User: The target is UPF0102 protein ABS36_01400, from unclassified Acidobacteriota.

Target sequence: MPTPDARQAAGLRGEDLACAELRRRGYAITARRYRSRYGEIDIIAERDGTIVFVEVKARTTARRGTAAESVPAWKRRRLGAIALGWLAATHRAHARCRFDVVAIDGLGTPAETIAIIENAFQWGG

Starting minibinder: PKEDFTMFEFFIEAVKFIAENTPDPEELEEELAEIFAVAIGKGFTKEELAELYELMARILREAKKQ

Folding the sequences together gives this model.
């Protein structure tokens, strides 16, 4: 019973659900698990000319305290570096961009919830 | 304006991260030049671009001392 494999499988299911929810809301999925030398962004989506970099936070428990509150500053900085590399490589310097979190609580249970938290990362203030 | 504030600080933080994780000065210079080109396309103010440029210049000077 591989606990690390179970966590990976839950993460992949969370990403699938996040993509489905984004598509339902009219987003186009531009990339999944985009990797650079600095790490990985879970989902890159776009709608109405806005590029949205998405972090998926999925948990099997339905405890209080949203997954969005767990994105620390060092991870935000890393995600920023990955995103800028993508913008440079795809020549989208003029596109509006933001970072969102898709928070999934109670994954795989009757209490499952999915929320999109727009502009989840604030830079200062 | 939330979007402008968020995007500029995003560039600043990403540049700092890139500097910490790109030890080769030639590779670092290339990456920072690409990021600055993206920044010009975002329409930041002259003051913001100057601040970003100054940060990048300090980073490159430190990298080349090695």
């Amino acid at each position: 019973m591989p606990t690390p494999d179970a966590r990976q499988a839950a993460g992949l299911r969370g990403e699938d659900l996040a993509c489905a929810e984004l598509r339902r809301r009219g987003y186009a999925i531009t990339a999944r698990r985009y990797r650079s030398r600095y790490g990985e962004i879970d989902i890159i989506a776009e709608r109405d000319g806005t590029i949205v970099f998405v972090e998926v936070k999925a948990r099997t428990t339905a405890r209080r305290g949203t997954a969005a509150e767990s994105v620390p500053a060092w991870k935000r900085r890393r995600l920023g570096a990955i995103a800028l590399g993508w913008l440079a490589a795809t020549h989208r310097a003029h596109a509006r961009c933001r970072f969102d979190v898709v928070a999934i609580d109670g994954l795989g249970t009757p209490a499952e919830t999915i929320a999109i938290i727009e502009n989840a990362f604030q830079w200062g203030g | 304006p939330k979007e402008d504030f968020t995007m500029f600080e995003f560039f600043i933080e990403a540049v700092k991260f890139i500097a910490e994780n790109t030890p080769d000065p030639e590779e670092l210079e290339e990456e920072l030049a690409e990021i600055f080109a993206v920044a010009i396309g975002k329409g930041f103010t002259k003051e913001e671009l100057a601040e970003l440029y100054e940060l990048m210049a300090r980073i490159l000077r430190e990298a080349k001392k090695q």

However plausible, the structures and binding effects discussed here are predicted, not measured.

How does the first trial fare, editing the binder's Phe11 to Leu and Ala14 to Arg?

Advisor: It underperforms the starting design in silico. Originally, Phe11 rests against the target's Leu84 and Ala14 against its Gly80. The variant cannot be placed reliably, so its contacts are unknown. A long, charged arginine may fit poorly so close to the target helix, but either edit could be responsible.

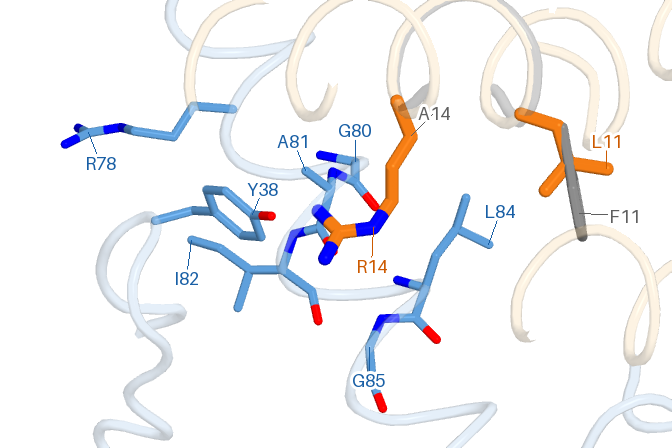
Phe11 to Leu and Ala14 to Arg, overlaid on the earlier pose near target Gly80 and Leu84, with old side chains gray, new ones orange and target residues blue. These views use one predicted model apiece and draw its polar contacts as dashes; the text goes by what most predictions agree on, which may be fewer bonds.

User: What about Ala14 to Ile alone?

Advisor: This outperforms the start in silico by a wide margin and becomes the parent sequence. Alanine reaches only the target's Gly80, whereas isoleucine also meets its Ala81 and Leu84. The branched hydrocarbon probably fills space left by the small glycine and alanine, outweighing a lost contact between binder Phe10 and target Phe99.

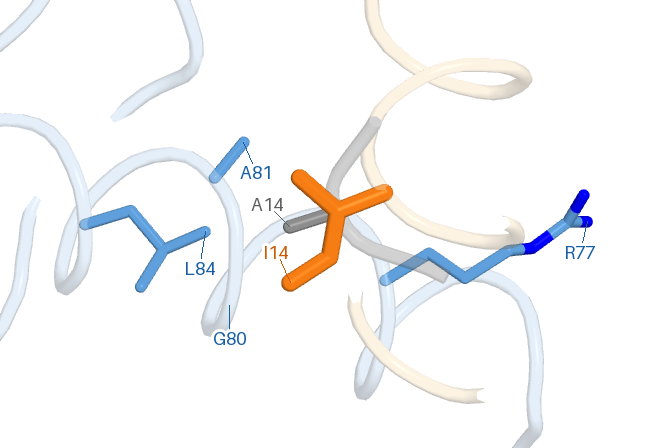
Ala14 to Ile beside target Gly80, Ala81 and Leu84.

User: And Glu13 to Lys?

Advisor: The edit underperforms the parent sequence in silico. Both side chains lie against the target's Arg77, so the likely cost is electrostatic: a positive charge replaces a negative one beside a positive arginine.

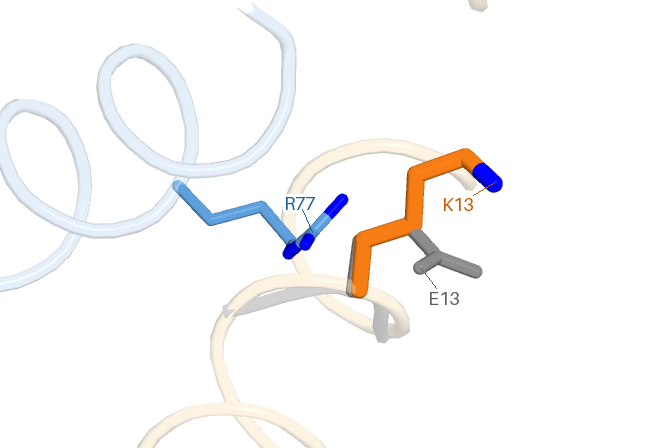
Glu13 to Lys beside target Arg77.

User: What happens with Ile18 to Trp and Glu31 to Leu?

Advisor: The pair underperforms heavily in silico. Ile18 touches the target's Tyr38 and Ala81, while Glu31 forms a salt bridge with its Arg37 and a hydrogen bond with its Tyr38. No dependable pose emerges for the variant. Leucine cannot make those polar bonds, and tryptophan may be too bulky.

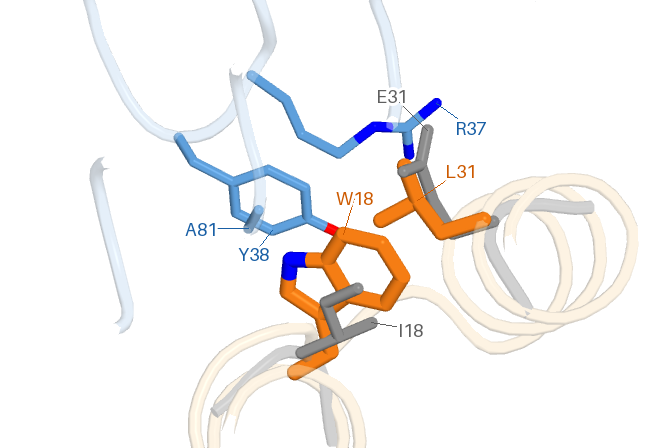
Ile18 to Trp and Glu31 to Leu, overlaid on the earlier pose near target Arg37, Tyr38 and Ala81.

User: How about Glu27 to Ser with Lys42 to Tyr?

Advisor: In silico, this greatly underperforms the parent sequence. Serine gives up Glu27's salt bridge to target Arg37. Tyrosine still touches target Ala93 but loses lysine's hydrogen bonds to the target backbone at Ala93 and Ala95. Binder Phe10 and Val38 each shed a contact too. Losing polar anchors at both ends of the binder's second helix plausibly explains the drop.

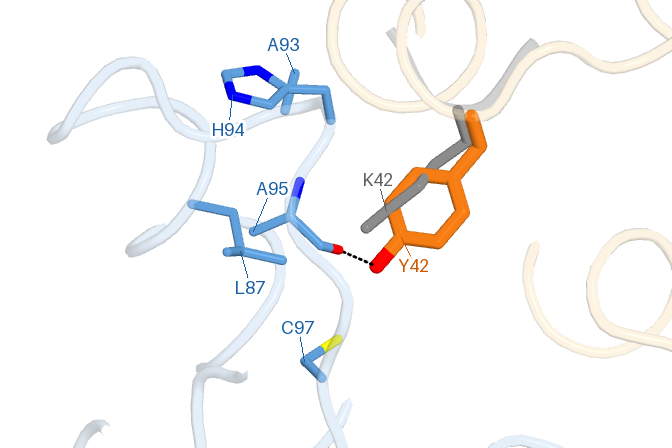
Lys42 to Tyr near target Ala93, His94 and Ala95.

User: What do Phe10 to Val and Glu27 to Gln do?

Advisor: Together they underperform in silico. Phe10 spans the target's Arg76, Gly80, Phe121 and Trp123, of which the small valine reaches only Trp123. Glutamine stays against target Arg37 without the salt bridge. Binder Asn21 and Thr22 gain hydrogen bonds to that arginine, apparently without making up the difference.

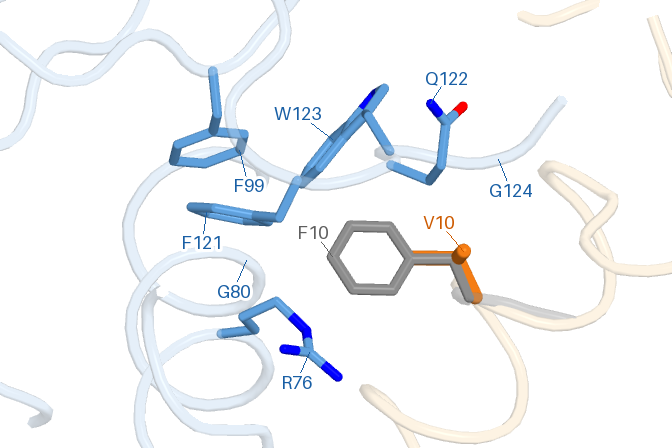
Phe10 to Val among target Arg76, Gly80, Phe121 and Trp123.

User: And Phe10 to Leu with Phe17 to Tyr?

Advisor: This trial underperforms sharply in silico. Leucine keeps only target Trp123 from Phe10's partners, while Tyr17 retains the old ring's contacts with target Tyr38, Arg77, Arg78 and Ala81. That points toward lost packing at position 10, though the trial does not separate the edits.

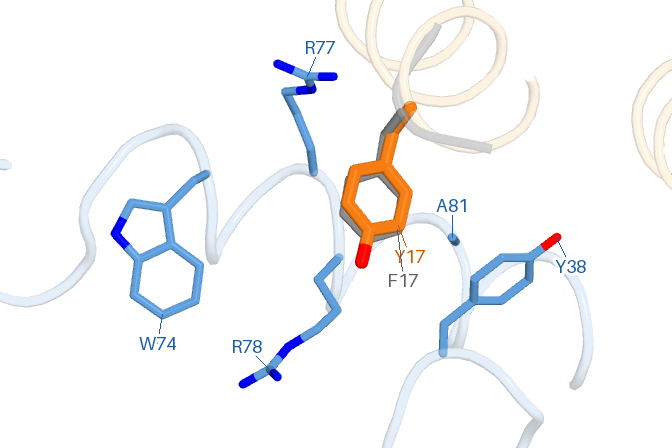
Phe17 to Tyr near target Tyr38, Arg77, Arg78 and Ala81.

User: What comes of Ile18 to Met and Lys42 to Gln?

Advisor: They outperform the parent sequence in silico, and both are carried forward. Methionine keeps the contact with target Tyr38 but not Ala81. Glutamine packs less against target Ala93, yet preserves the hydrogen bonds to the backbone there and at Ala95, so these appear to need a donor more than a charge. The contacts do not explain the gain.

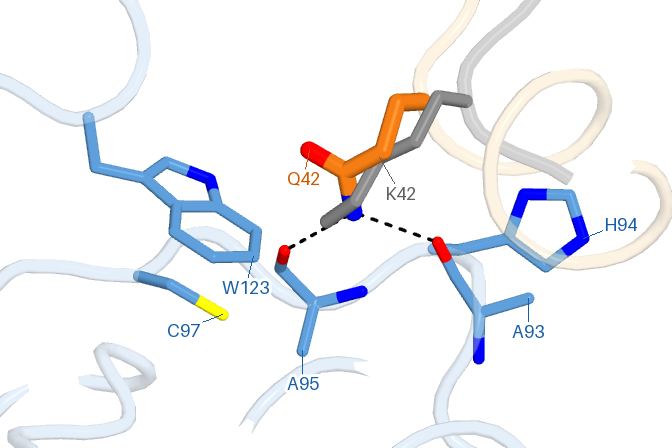
Lys42 to Gln beside target Ala93, His94 and Ala95.

User: How do Phe11 to Leu and Met18 to Leu fare?

Advisor: They underperform the new parent sequence by a large margin in silico. Phe11 and Met18 lean on the target's Leu84 and Tyr38, respectively, and the variant's placement is uncertain. Leucine is also hydrophobic, which suggests that shape or reach matters at one or both sites.

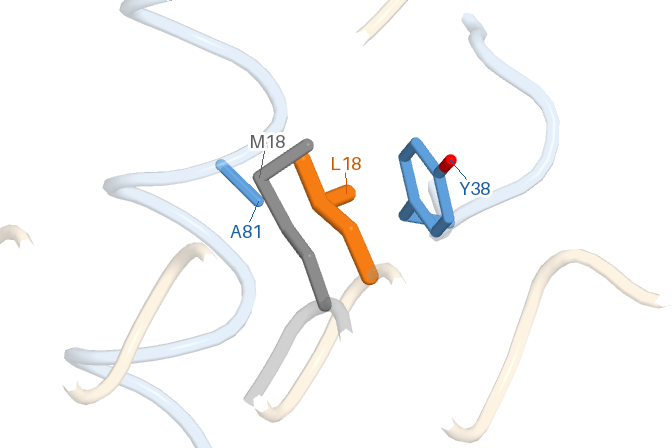
Met18 to Leu near target Tyr38 and Ala81.

User: What about Glu3 to Arg and Glu31 to Met?

Advisor: The variant strongly underperforms in silico. Glu3 has no stable partner, and arginine merely grazes target Gln122. Methionine stays against target Tyr38 but loses Glu31's salt bridge to target Arg37, and the binder shifts position. The missing acid at 31 is a plausible cause.

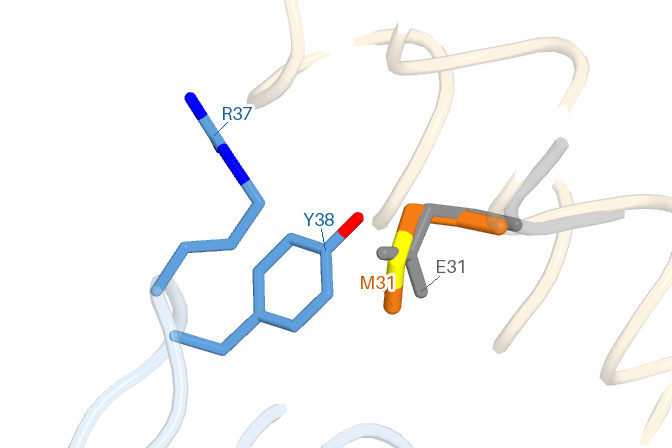
Glu31 to Met beside target Arg37 and Tyr38.

User: And Phe10 to Gln by itself?

Advisor: It underperforms in silico. In the parent sequence, the ring contacts target Arg76, Gly80, Phe99, Phe121 and Trp123. Glutamine instead hydrogen-bonds to the target backbone at Gln122 and Trp123, which here seems a poor exchange for broad nonpolar packing.

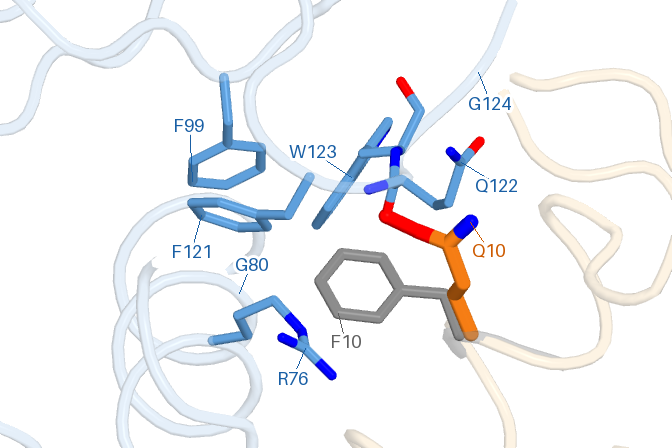
Phe10 to Gln among target Phe99, Phe121, Gln122 and Trp123.

User: What follows from Val38 to Thr and Gly41 to Asp?

Advisor: In silico, the pair underperforms severely. Val38 nestles among the target's Leu87, Ala88 and Ala93, and Gly41's backbone hydrogen-bonds to its His94. The variant has no trustworthy pose. Threonine may bring an unwelcome hydroxyl into a nonpolar patch, or aspartate may crowd glycine's close approach.

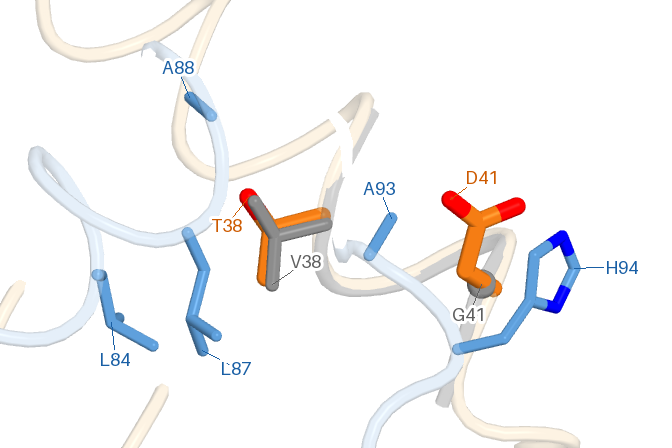
Val38 to Thr and Gly41 to Asp, overlaid on the earlier pose near target Leu87, Ala88, Ala93 and His94.

User: How about Asp4 to Glu and Phe5 to Tyr?

Advisor: They roughly match the parent sequence in silico and are not kept. Either acid touches target Gln122, and either ring only brushes it, with tyrosine also skimming target Gly124. These conservative loop edits seem too peripheral to matter.

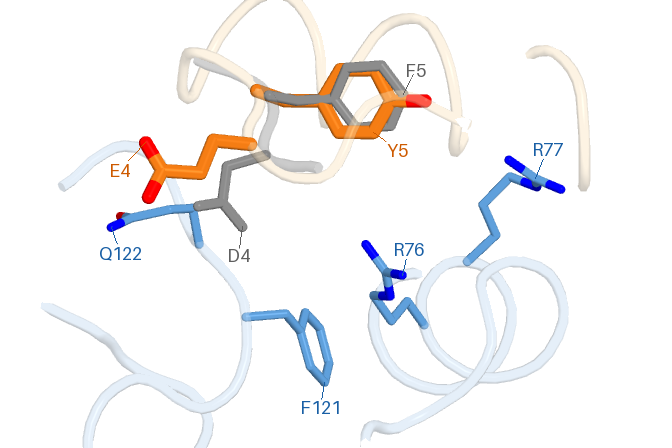
Asp4 to Glu and Phe5 to Tyr near target Phe121 and Gln122.

User: And Phe11 to Leu with Glu34 to Tyr?

Advisor: This combination greatly underperforms in silico. Leucine hardly reaches target Leu84, where phenylalanine packs, while position 34 touches target Ala88 either way. Every trial with Phe11 to Leu so far has lost ground, suggesting the ring matters, although another edit always accompanies it.

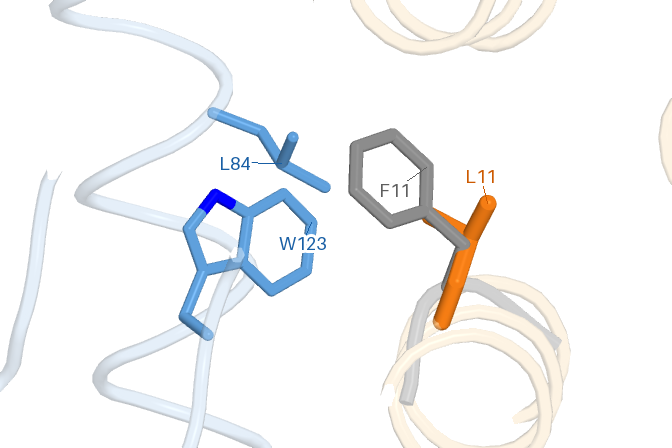
Phe11 to Leu near target Leu84 and Trp123.

User: What do Glu31 to Asp and Glu34 to Gly give?

Advisor: A variant that outperforms in silico and becomes the parent sequence. Aspartate keeps the salt bridge to target Arg37 and adds a hydrogen bond to target Tyr38, one that glutamate makes only in earlier designs. Glycine nearly gives up the contact with target Ala88, while binder Met18 gains target Ala81. The shorter acid may fit better, but neither edit can take sole credit.

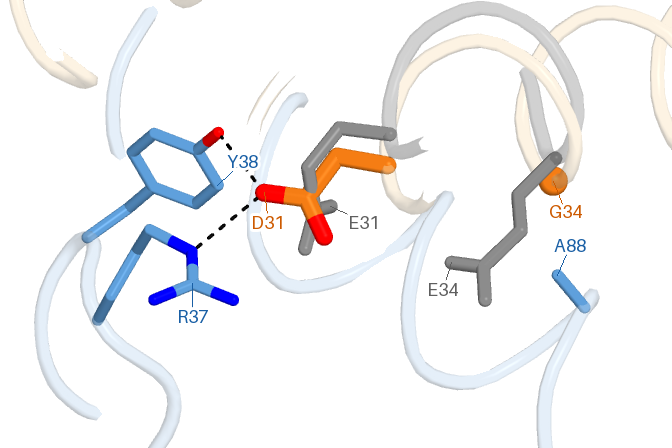
Glu31 to Asp and Glu34 to Gly near target Arg37, Tyr38 and Ala88.

User: What about Phe10 to Gln together with Phe17 to Tyr?

Advisor: The result is about level in silico, so the parent sequence stays. Glutamine loses the ring's contacts with target Gly80 and Phe99, but touches its Trp123 and hydrogen-bonds to its Gln122 backbone. Tyr17 keeps Phe17's partners. The contacts leave unclear why glutamine is tolerated here and not earlier.

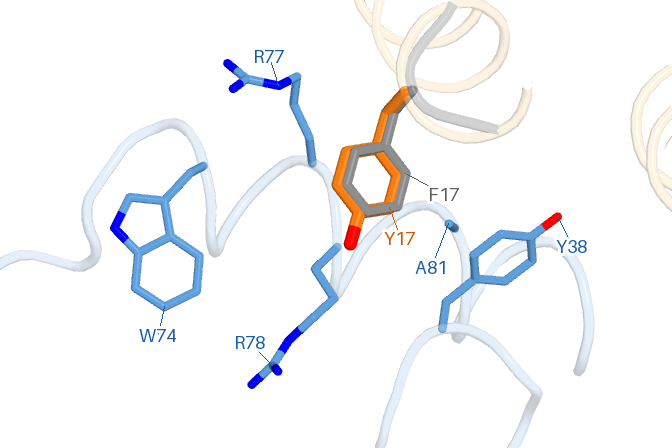
Phe17 to Tyr beside target Tyr38, Trp74, Arg77 and Arg78.

User: And Phe11 to Tyr with Ile14 to Tyr?

Advisor: These edits underperform in silico. Tyr11 keeps target Leu84 but loses Trp123. Tyr14 gives up target Ala81 and reaches its Arg77 and Trp123, hydrogen-bonding to the latter's backbone. Binder Phe10 leaves target Gly80, and binder Met7 leaves Trp123, so the added bulk may disturb neighboring packing.

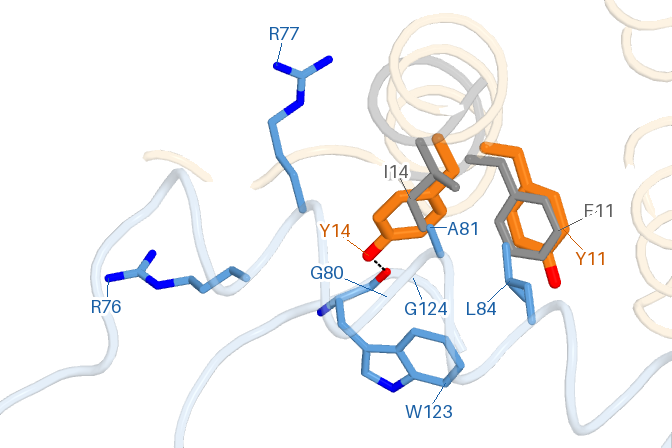
Phe11 to Tyr and Ile14 to Tyr near target Arg77, Gly80, Leu84 and Trp123.

User: How does Phe17 to Tyr do alone?

Advisor: It performs about on par with the parent sequence in silico and is not adopted. Both rings sit among target Tyr38, Arg77, Arg78 and Ala81. Binder Ile14 gains target Arg77 while binder Met7 and Phe11 lose target Trp123, but overall the hydroxyl appears neutral.

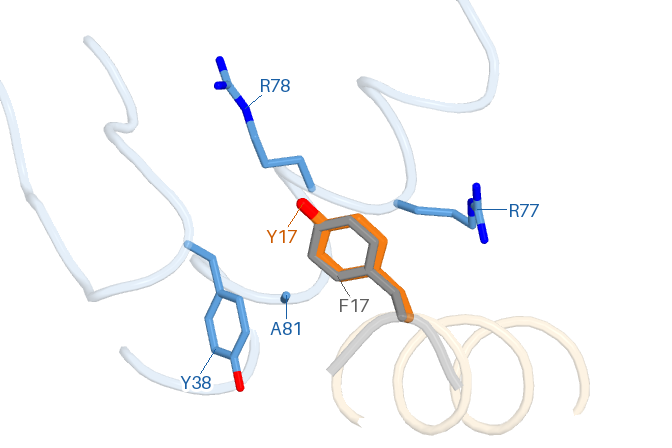
Phe17 to Tyr among target Tyr38, Arg77, Arg78 and Ala81.

User: What about Ile14 to Tyr and Phe17 to Ile?

Advisor: The pair underperforms by a wide margin in silico. Tyr14 trades target Gly80 for Tyr38 and hydrogen-bonds to the target's Ala81 backbone. Ile17 retains only a faint touch on target Arg77, abandoning the ring's other partners. Losing that broad aromatic face probably hurts, though Tyr14 may contribute.

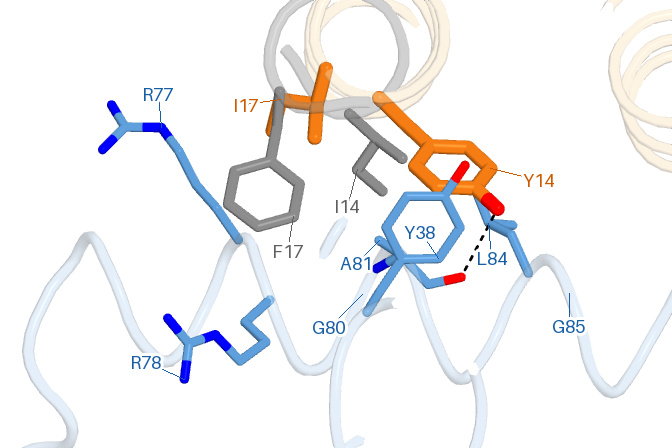
Ile14 to Tyr and Phe17 to Ile near target Tyr38, Arg77, Gly80 and Ala81.

User: Which design is best overall, and what does this target want from a binder?

Advisor: The best design far outperforms the start in silico and has a confidently predicted interface. It carries Ala14 to Ile, Ile18 to Met, Glu31 to Asp, Glu34 to Gly and Lys42 to Gln.

Final sequence: PKEDFTMFEFFIEIVKFMAENTPDPEELEEDLAGIFAVAIGQGFTKEELAELYELMARILREAKKQ

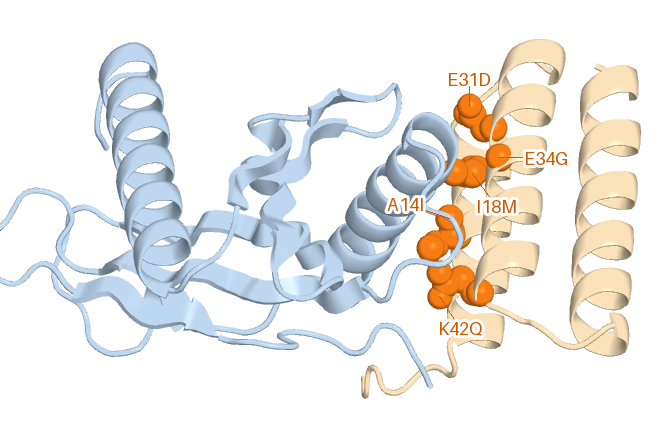
The final complex, with the target pale blue, the binder pale orange and side chains that differ from the start as orange spheres.

The predictions favor a hydrophobic face on the binder's first helix, covering the target's Gly80, Ala81 and Leu84 and extending to its Tyr38 and Trp123. Isoleucine at binder position 14 is the only gain traced to a single edit. Around it, they favor phenylalanine at 10 and 11, either phenylalanine or tyrosine at 17, and methionine at 18, whose gain is shared with Gln42.

On the second helix, they favor acids at 27 and 31 facing target Arg37, with binder Asp31 and Gly34 doing best together. They also favor keeping nonpolar Val38, compact Gly41, and a hydrogen-bond donor such as glutamine at 42 for the target's Ala93 and Ala95 backbone.

They disfavor lysine at binder position 13, beside target Arg77. Judging from paired edits, they also argue against removing the acids at 27 and 31, placing very large side chains at 14 or 18, and replacing the rings at 10, 11 or 17 with smaller aliphatic groups.